The binder, a nanobody, covered a short strand and the surrounding helices and loops on the MTTase N-terminal domain of tRNA-2-methylthio-N(6)-dimethylallyladenosine synthase from Thermosynechococcus vestitus. All structures and outcomes here were computed, and none was measured.

Target sequence: RRYYITTFGCQMNKADSERMAGILEAMGLELAAEPDEADVLLYNTCTIRDNAEQKLYSYLGRQAKRKHQDPNLTLIVAGCVAQQEGEQLLRRVPEVDLVMGPQYANRLGELLEQVWN

Starting binder: EVQLVESGGGVVQPGGSLRLSCAASGFTVSEYVMYWYRQAAGIERELIAYIIPEGTKFYVDSVKGRFTISRDNSENTMYLQMNSLRAEDTGLYYCARENIDPPPPFVYIHRIDHWGQGTLVTVSS

In silico complex, binder last:
């Protein structure tokens, strides 16, 4: 399996993305060259500005469409926008599998196993 | 408590139309993401369409322009209008409802937890 992390925002968010990448690689996943080659696709979000949220939903819409052709795709939204939107994000984009706040970055492995089981 | 009952399946010729119904009880249809799936023999269920609580609808490419999802909140029922039916539309059609796993704070896992028993659609000469 391959992963890709798209990081929106600040330096703290980049540090969380690096930590999550390490967790995914410890689980045996390899970094994909592009988002479209990933089996696990994570959007790590830090900003709450309207344009950043619109970009997130635009990216999610495209990946939701791809997931209908590839049901093995796992979609994850993490970070501050994930925390702010909460379960509403899942109702707007039902193809997303996991929404998690930034305090859960270290527990990504446990959560991902719950998604897959 | 939660029940989904599909009806309206049958045998039609290619080019024909059918309207499927999904009668719901134990919950309000307009409060959840609701789905139509279909399953051909020997294949896994495939998503066809969904409607979210806000009312936005989604269709997979193979049915766009031919199928219409809708709901009637006064009857607590979801519908699938199927037009221009083709042989490859043959299968067992299910309605389903979403669930979001009970929350720890700020973690949400999305699943489909309730399925009907299905209604058979056969498109054949």
């Amino acid at each position: 399996r391959r992963y890709y992390i798209t990081t929106f925002g600040c330096q703290m968010n980049k540090a969380d993305s690096e930590r999550m990448a390490g967790i995914l690689e410890a689980m045996g996943l390899e970094l994909a060259a592009e988002p479209d080659e990933a089996d696990v696709l994570l959007y790590n979000t830090c900003t709450i500005r309207d344009n950043a949220e619109q970009k997130l939903y635009s990216y999610l819409g495209r990946q939701a469409k791809r997931k209908h052709q590839d049901p093995n795709l796992t979609l994850i939204v993490a970070g501050c926008v994930a925390q702010q939107e909460g379960e509403q994000l899942l109702r707007r984009v039902p193809e997303v599998d996991l929404v998690m706040g930034p305090q859960y970055a270290n527990r990504l492995g446990e959560l991902l196993e719950q998604v897959w089981n | 408590e939660v029940q989904l009952v599909e009806s309206g399946g049958g045998v039609v010729q290619p080019g024909g139309s059918l309207r499927l119904s999904c009668a719901a009880s134990g919950f309000t249809v307009s409060e959840y993401v609701m789905y139509w799936y279909r399953q051909a023999a020997g294949i896994e269920r495939e998503l066809i369409a969904y409607i979210i609580p806000e009312g936005t609808k989604f269709y997979v490419d193979s049915v766009k322009g031919r199928f219409t999802i809708s709901r009637d909140n006064s009857e607590n029922t979801m519908y699938l209008q199927m037009n221009s039916l083709r042989a490859e539309d043959t299968g067992l059609y299910y309605c389903a409802r979403e669930n979001i796993d009970p929350p720890p704070p700020f973690v949400y896992i999305h699943r489909i937890d309730h399925w009907g028993q299905g209604t058979l659609v056969t498109v054949s000469s």

Residues were numbered sequentially along each chain, without an antibody scheme. In the starting model, CDR3 ran alongside the target's strand, with binder F106, Y108 and H110 making backbone hydrogen bonds to target G101, V99 and D97, respectively. Binder E98 formed a salt bridge with target R91, while CDR1 and CDR2 covered target R91, P94, E95 and H68. Each step edited the best design so far, the incumbent, and was compared with it.

With F106G and H110F in step 1, the binder's predicted hold on the target loosened. Both positions kept their backbone pairing, but glycine gave up the contact with target Q83. Phenylalanine still lay against target L90 and P94, yet could not supply histidine's hydrogen bond to the P94 backbone. Either loss could have mattered, and the starting design remained the incumbent.

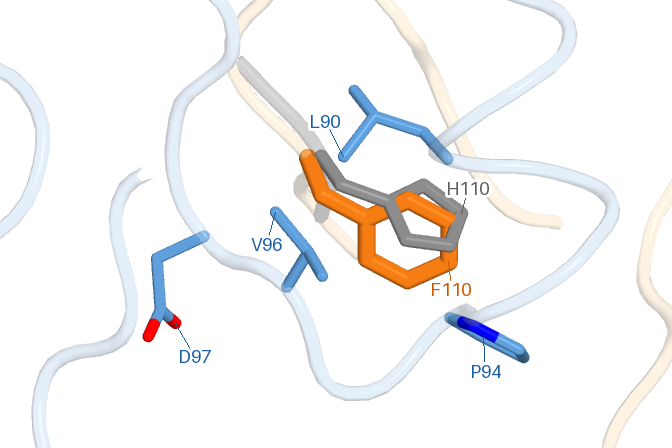
H110F is shown with the old side chain in gray, the new one in orange, and target L90, P94, V96 and D97 in blue. Throughout, dashed lines are the polar contacts of just the one model drawn; the text goes by what most predictions agree on, which may be fewer bonds.

When F106S was made in step 2, modelled recognition of the target deteriorated slightly. Serine still touched target Q83 and kept the backbone bond to target G101. Its small side chain may have covered the glutamine less well than the ring had, and the edit was dropped.

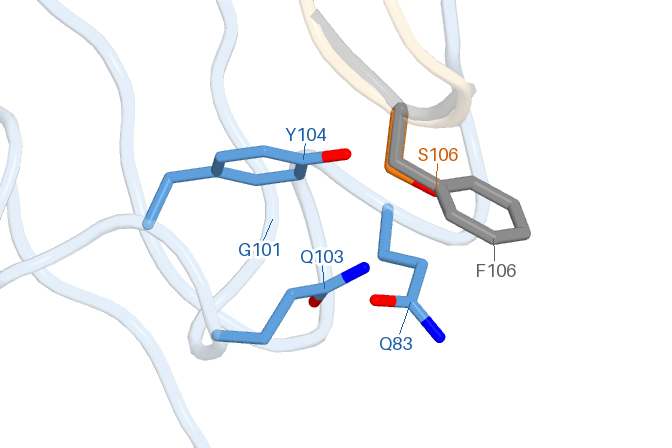
F106S is shown beside target Q83, G101, Q103 and Y104.

The F106D variant of step 3, set against the incumbent, was predicted to be a slightly stronger binder. Aspartate preserved the existing contacts and added hydrogen bonds to target Q83 and Q103. Glutamine amides can donate hydrogen bonds to a carboxylate, which may account for the small gain. F106D was carried forward.

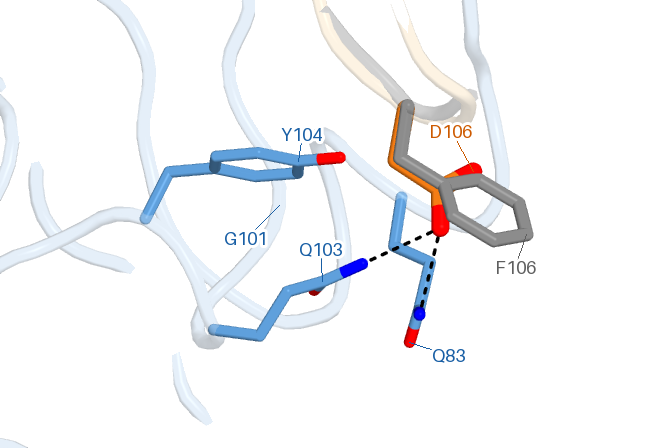
F106D is shown with target Q83, G101, Q103 and Y104.

In step 4, F58Y, E98N and P105I together impaired predicted binding and were discarded. Tyrosine added a hydrogen bond to target H68, and isoleucine kept the backbone bond to target Y104. The neutral asparagine, however, lost the salt bridge to target R91 and only grazed that residue. This was a plausible cost, though removing a proline could also have made CDR3 less rigid.

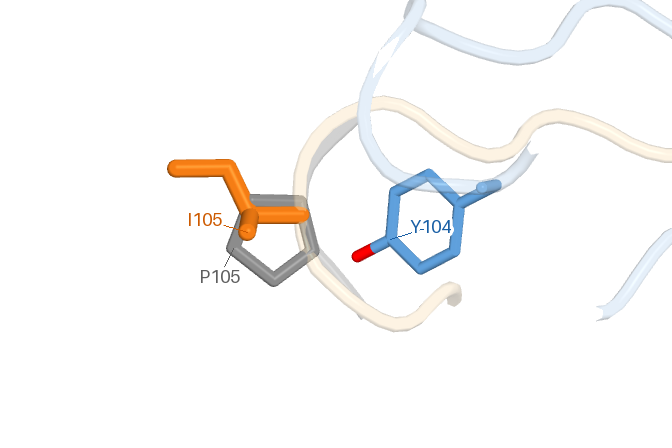
P105I is shown next to target Y104.

Introduced in step 5, F58Y and E98M were a neutral change for computed binding. This time tyrosine rested against target H68 without a hydrogen bond. Methionine traded the salt bridge for contact with target L90 and R91, while binder H110 lost its hold on target P94. Gains and losses may have cancelled, and the incumbent stayed.

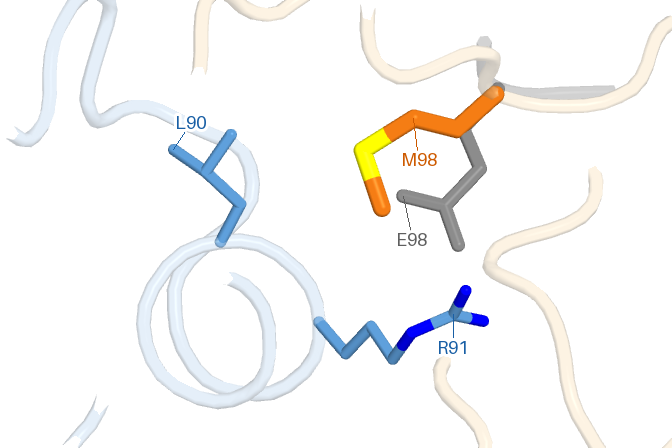
E98M is shown with target L90 and R91.

Versus the incumbent, the V107K variant of step 6 was predicted to be an equally good binder. Like valine, lysine lay against target Y104 and L111, so the hydrocarbon part of its side chain presumably served the same purpose. The edit was not adopted.

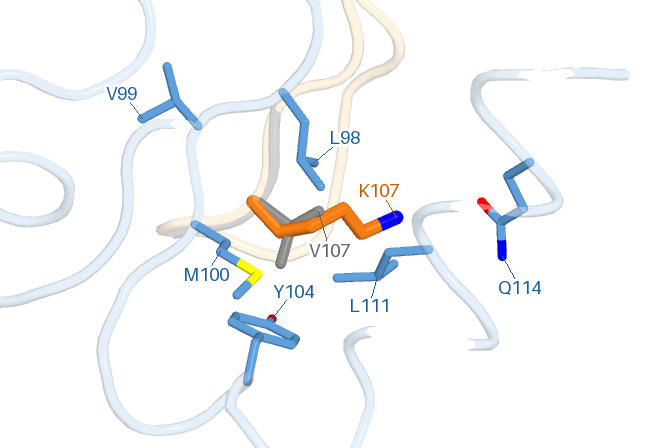
V107K is shown among target residues including M100, Y104, L111 and Q114.

With D106T in step 7, the modelled hold on the target weakened. Threonine still touched target Q83 and bonded to target G101 and Q103, but the hydrogen bond to Q83 was gone. That loss, or a poorer fit of the branched side chain, may have been responsible. The incumbent kept its aspartate.

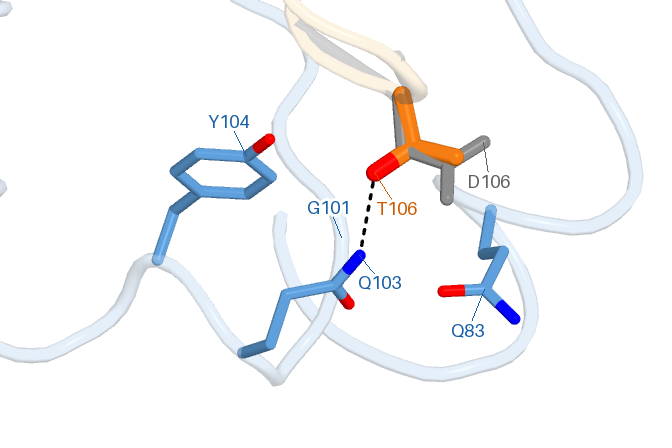
D106T is shown near target Q83, G101, Q103 and Y104.

Once R111D was made in step 8, predicted recognition deteriorated sharply. The CDR3 arginine had donated a hydrogen bond to the backbone of target Q114, in a helix near the end of the chain. Aspartate could not act as that donor, a possible reason for the decline, but the variant could not be placed reliably enough to read its contacts. The edit was rejected.

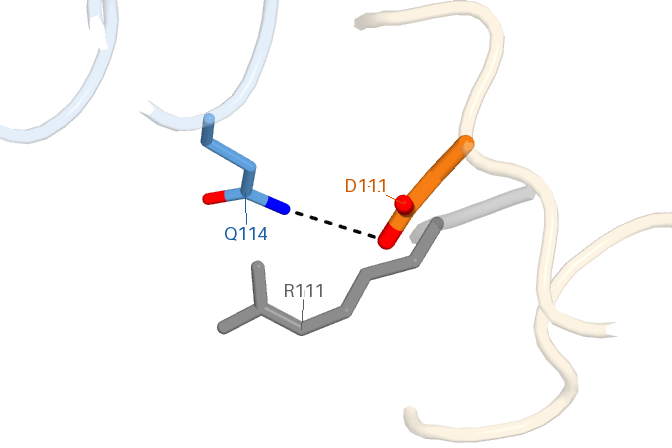
R111D is shown near target Q114, with the old binder laid onto the new pose.

The variant with E54D and E98D in step 9, set against the incumbent, was computed to be a slightly stronger binder. Binder position 54, in CDR2, had no lasting target contact before or after. The shorter acid at position 98 kept the salt bridge to target R91, which also gained a backbone hydrogen bond from binder E31. Neither edit could be credited alone, and both were carried forward.

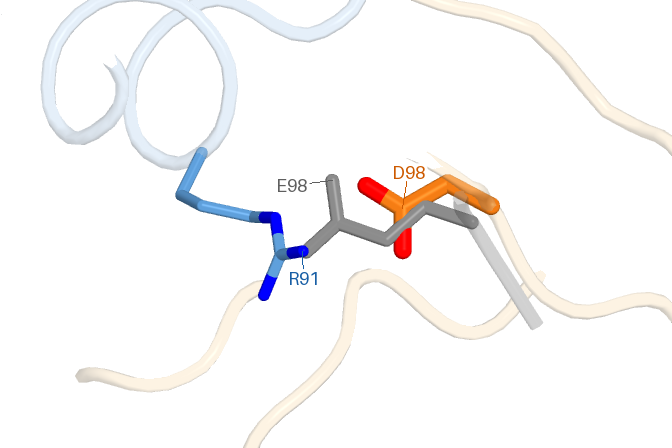
E98D is shown beside target R91.

In step 10, V33I, I52T and R111K greatly impaired predicted binding. The new residues at 33 and 52 still met target P94 but lost contact with target R91 and R92, respectively, and binder Y32 and P53 also came away from R91. Lysine kept the positive charge at 111 without keeping the bond to target Q114, suggesting that arginine's reach or shape mattered. The damage could not be assigned to any one edit, and all were dropped.

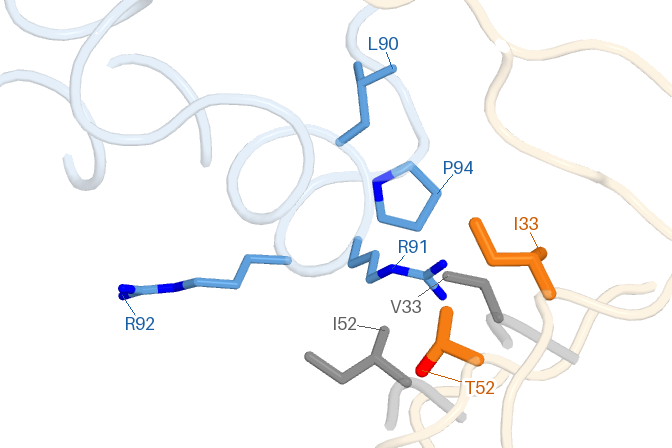
V33I and I52T are shown with target L90, R91, R92 and P94.

Introduced together in step 11, I52T, D106G and H110P were a setback for modelled binding. Threonine lost contact with target R92, and glycine abandoned target Q83 and Q103. Proline, which has no backbone amide hydrogen, lost the pairing with target D97 as well as histidine's bond to target P94. Weaker anchoring of CDR3 was a likely cause, and the incumbent stood.

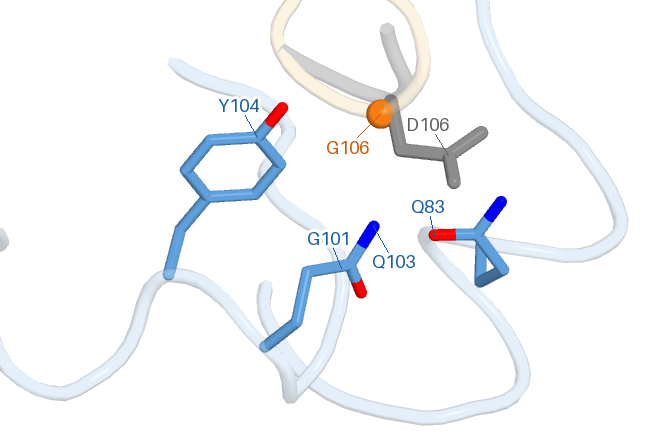
D106G is shown with target Q83, G101, Q103 and Y104.

Versus the incumbent, the D106H variant of step 12 was expected to bind about equally well. Histidine retained the contact with target Q83 and the backbone bond to target G101, but made no hydrogen bonds to the glutamines. Those bonds therefore seemed replaceable, and the contacts did not explain why histidine fared better than threonine. Aspartate was retained.

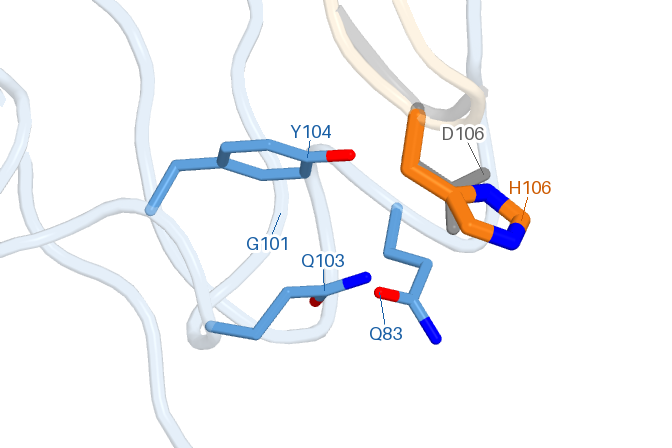
D106H is shown beside target Q83, G101, Q103 and Y104.

With Y35I, P104I and Y108K in step 13, the predicted hold loosened severely. In the incumbent, binder Y35 had brushed target P94, binder P104 had met target Y104, and binder Y108 had covered target G86, E87 and V99. The variant had no trustworthy placement to compare with these. Losing the aromatic ring in the middle of the paired CDR3 segment was a reasonable suspect, but it was not tested alone. None of the edits was kept.

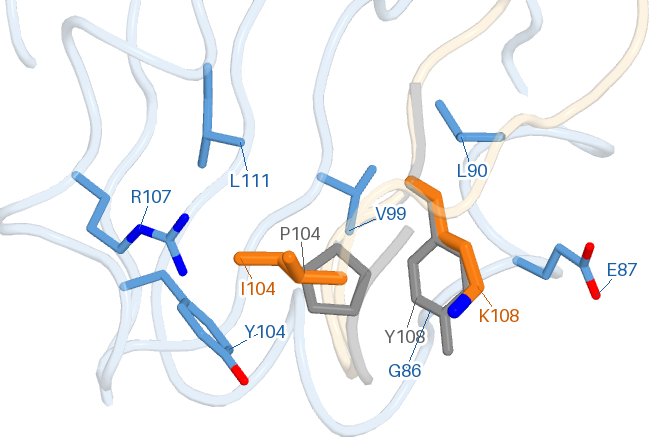
Y108K and P104I are shown with target residues including G86, E87, V99, Y104 and R107.

When I52T, F58Y and P104D were made in step 14, computed recognition improved. The new aspartate stayed against target Y104 and formed a salt bridge with target R107, a charge that proline could not complement. The tyrosine added a hydrogen bond to target H68, while threonine only skimmed target R91 and P94. The new polar contacts were the likeliest source of the gain, though their shares were unknown. All three edits entered the incumbent.

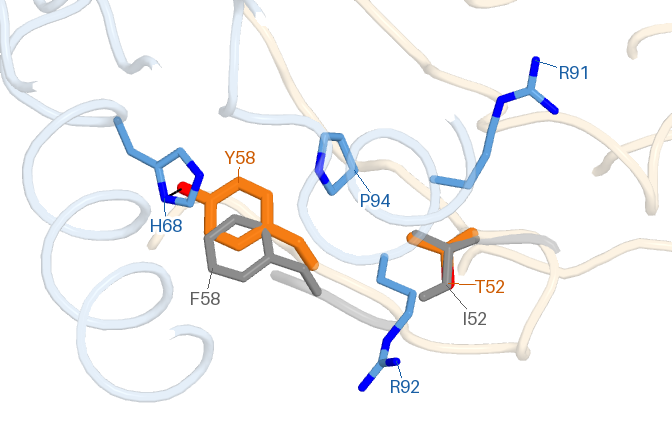
I52T and F58Y are shown with target H68, R91, R92 and P94.

The variant with Y58F, D106G and H110R in step 15, set against the incumbent, was predicted to be a far weaker binder. Phenylalanine lost the hydrogen bond to target H68, and glycine lost those to target Q83 and Q103. Arginine gained a salt bridge with target D97 and a bond to the backbone of target V96, but brought its positive charge close to target K67. The additions apparently did not repay the costs, and the set was discarded.

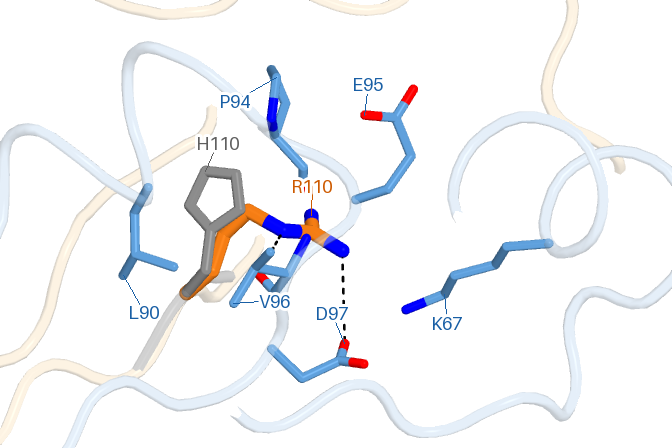
H110R is shown among target K67, L90, P94, E95, V96 and D97.

In step 16, D106G, Y108W and H110R greatly impaired modelled binding and were also set aside. Tryptophan preserved tyrosine's contacts and reached target L90 as well. Glycine again left the target's glutamines, arginine again sat near target K67, and binder Y58 lost its hydrogen bond to target H68. In that company, the worth of tryptophan could not be judged.

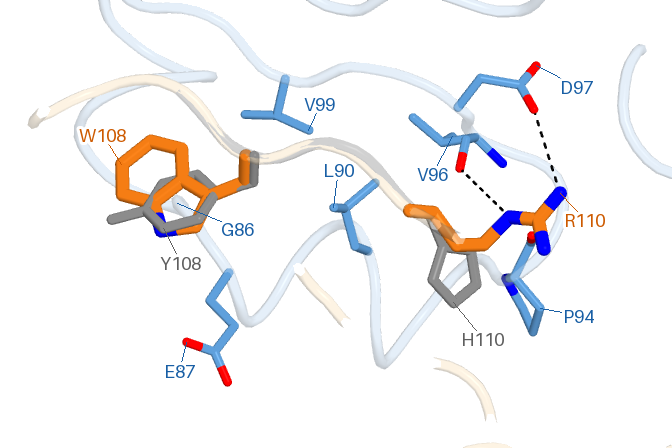
Y108W and H110R are shown with target G86, E87, L90, P94, D97 and V99.

Introduced as a pair in step 17, D106G and H110R were a large setback for predicted binding, so they sufficed for a steep decline without a third edit. Glycine lost the same contacts as before. Arginine bonded to the backbones of target L90, P94 and V96, with neither the D97 salt bridge nor the close approach to K67. Charge repulsion thus seemed an incomplete explanation, and the cost could not be divided between the edits. The incumbent was unchanged.

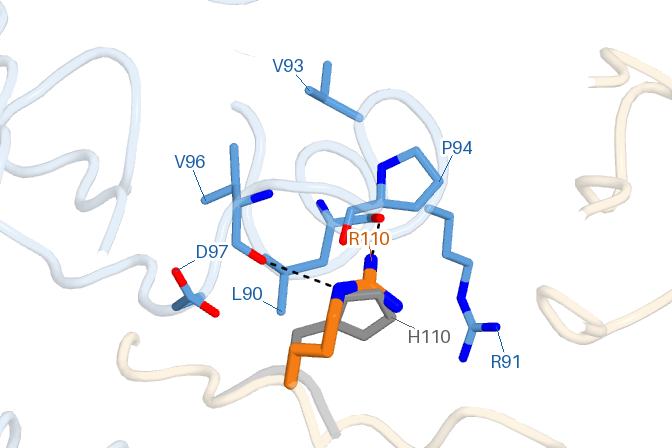
H110R is shown with target L90, R91, V93, P94, V96 and D97.

Versus the incumbent, the D98M variant of step 18 was predicted to be the stronger binder. Methionine gave up the salt bridge to target R91 and settled against target L90 and P94, and binder Y35 also closed onto P94. Covering this nonpolar patch was apparently worth more than the charge pair. The methionine of step 5 had come with another edit, in a different background, and had not reached P94, which may explain its neutral result. D98M was kept.

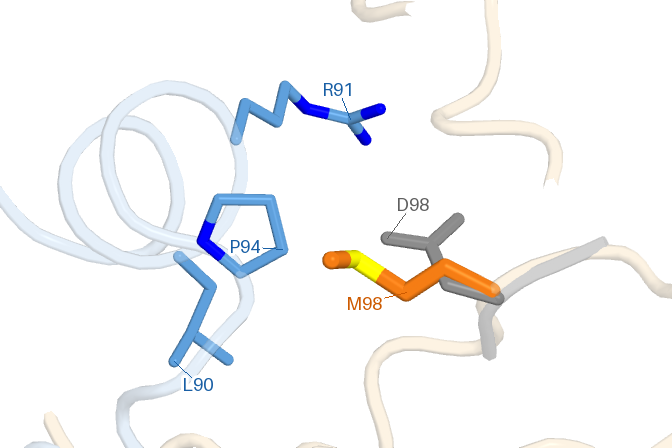
D98M is shown beside target L90, R91 and P94.

That variant was the best design overall. It carried I52T, E54D, F58Y, E98M, P104D and F106D relative to the start, and was predicted to bind far better, with a confidently modelled interface.

Final binder: EVQLVESGGGVVQPGGSLRLSCAASGFTVSEYVMYWYRQAAGIERELIAYITPDGTKYYVDSVKGRFTISRDNSENTMYLQMNSLRAEDTGLYYCARMNIDPPDPDVYIHRIDHWGQGTLVTVSS

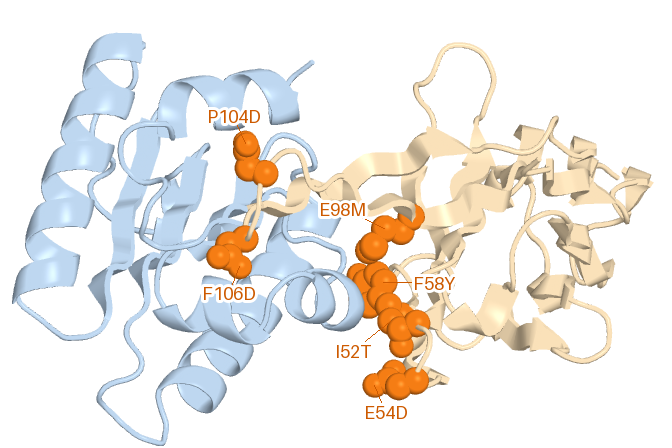
The whole final complex is shown with the target in pale blue, the binder in pale orange, and the side chains that differ from the start as orange spheres.

The predictions favored a binder whose CDR3 paired through its backbone with target G101, V99 and D97, using positions 106, 108 and 110. Aspartate suited 106, with histidine about as good, and the best design kept tyrosine at 108 and histidine at 110. Beside them, binder 107 accepted valine or lysine, binder I109 lay against target Q114 and V115, and binder R111 reached the Q114 backbone. Around this segment, the predictions favored methionine at binder 98, over target L90 and P94. They also favored an acid at binder 104 facing target R107 and a tyrosine at binder 58 facing target H68, although these succeeded only as part of a group.

The single edits to avoid were aspartate at binder 111, threonine at 106 and, more mildly, serine at 106. The evidence against glycine at 106, lysine at 108 or 111, and phenylalanine, proline or arginine at 110 came only from combinations, but every variant containing one of them was predicted to bind less well than its incumbent.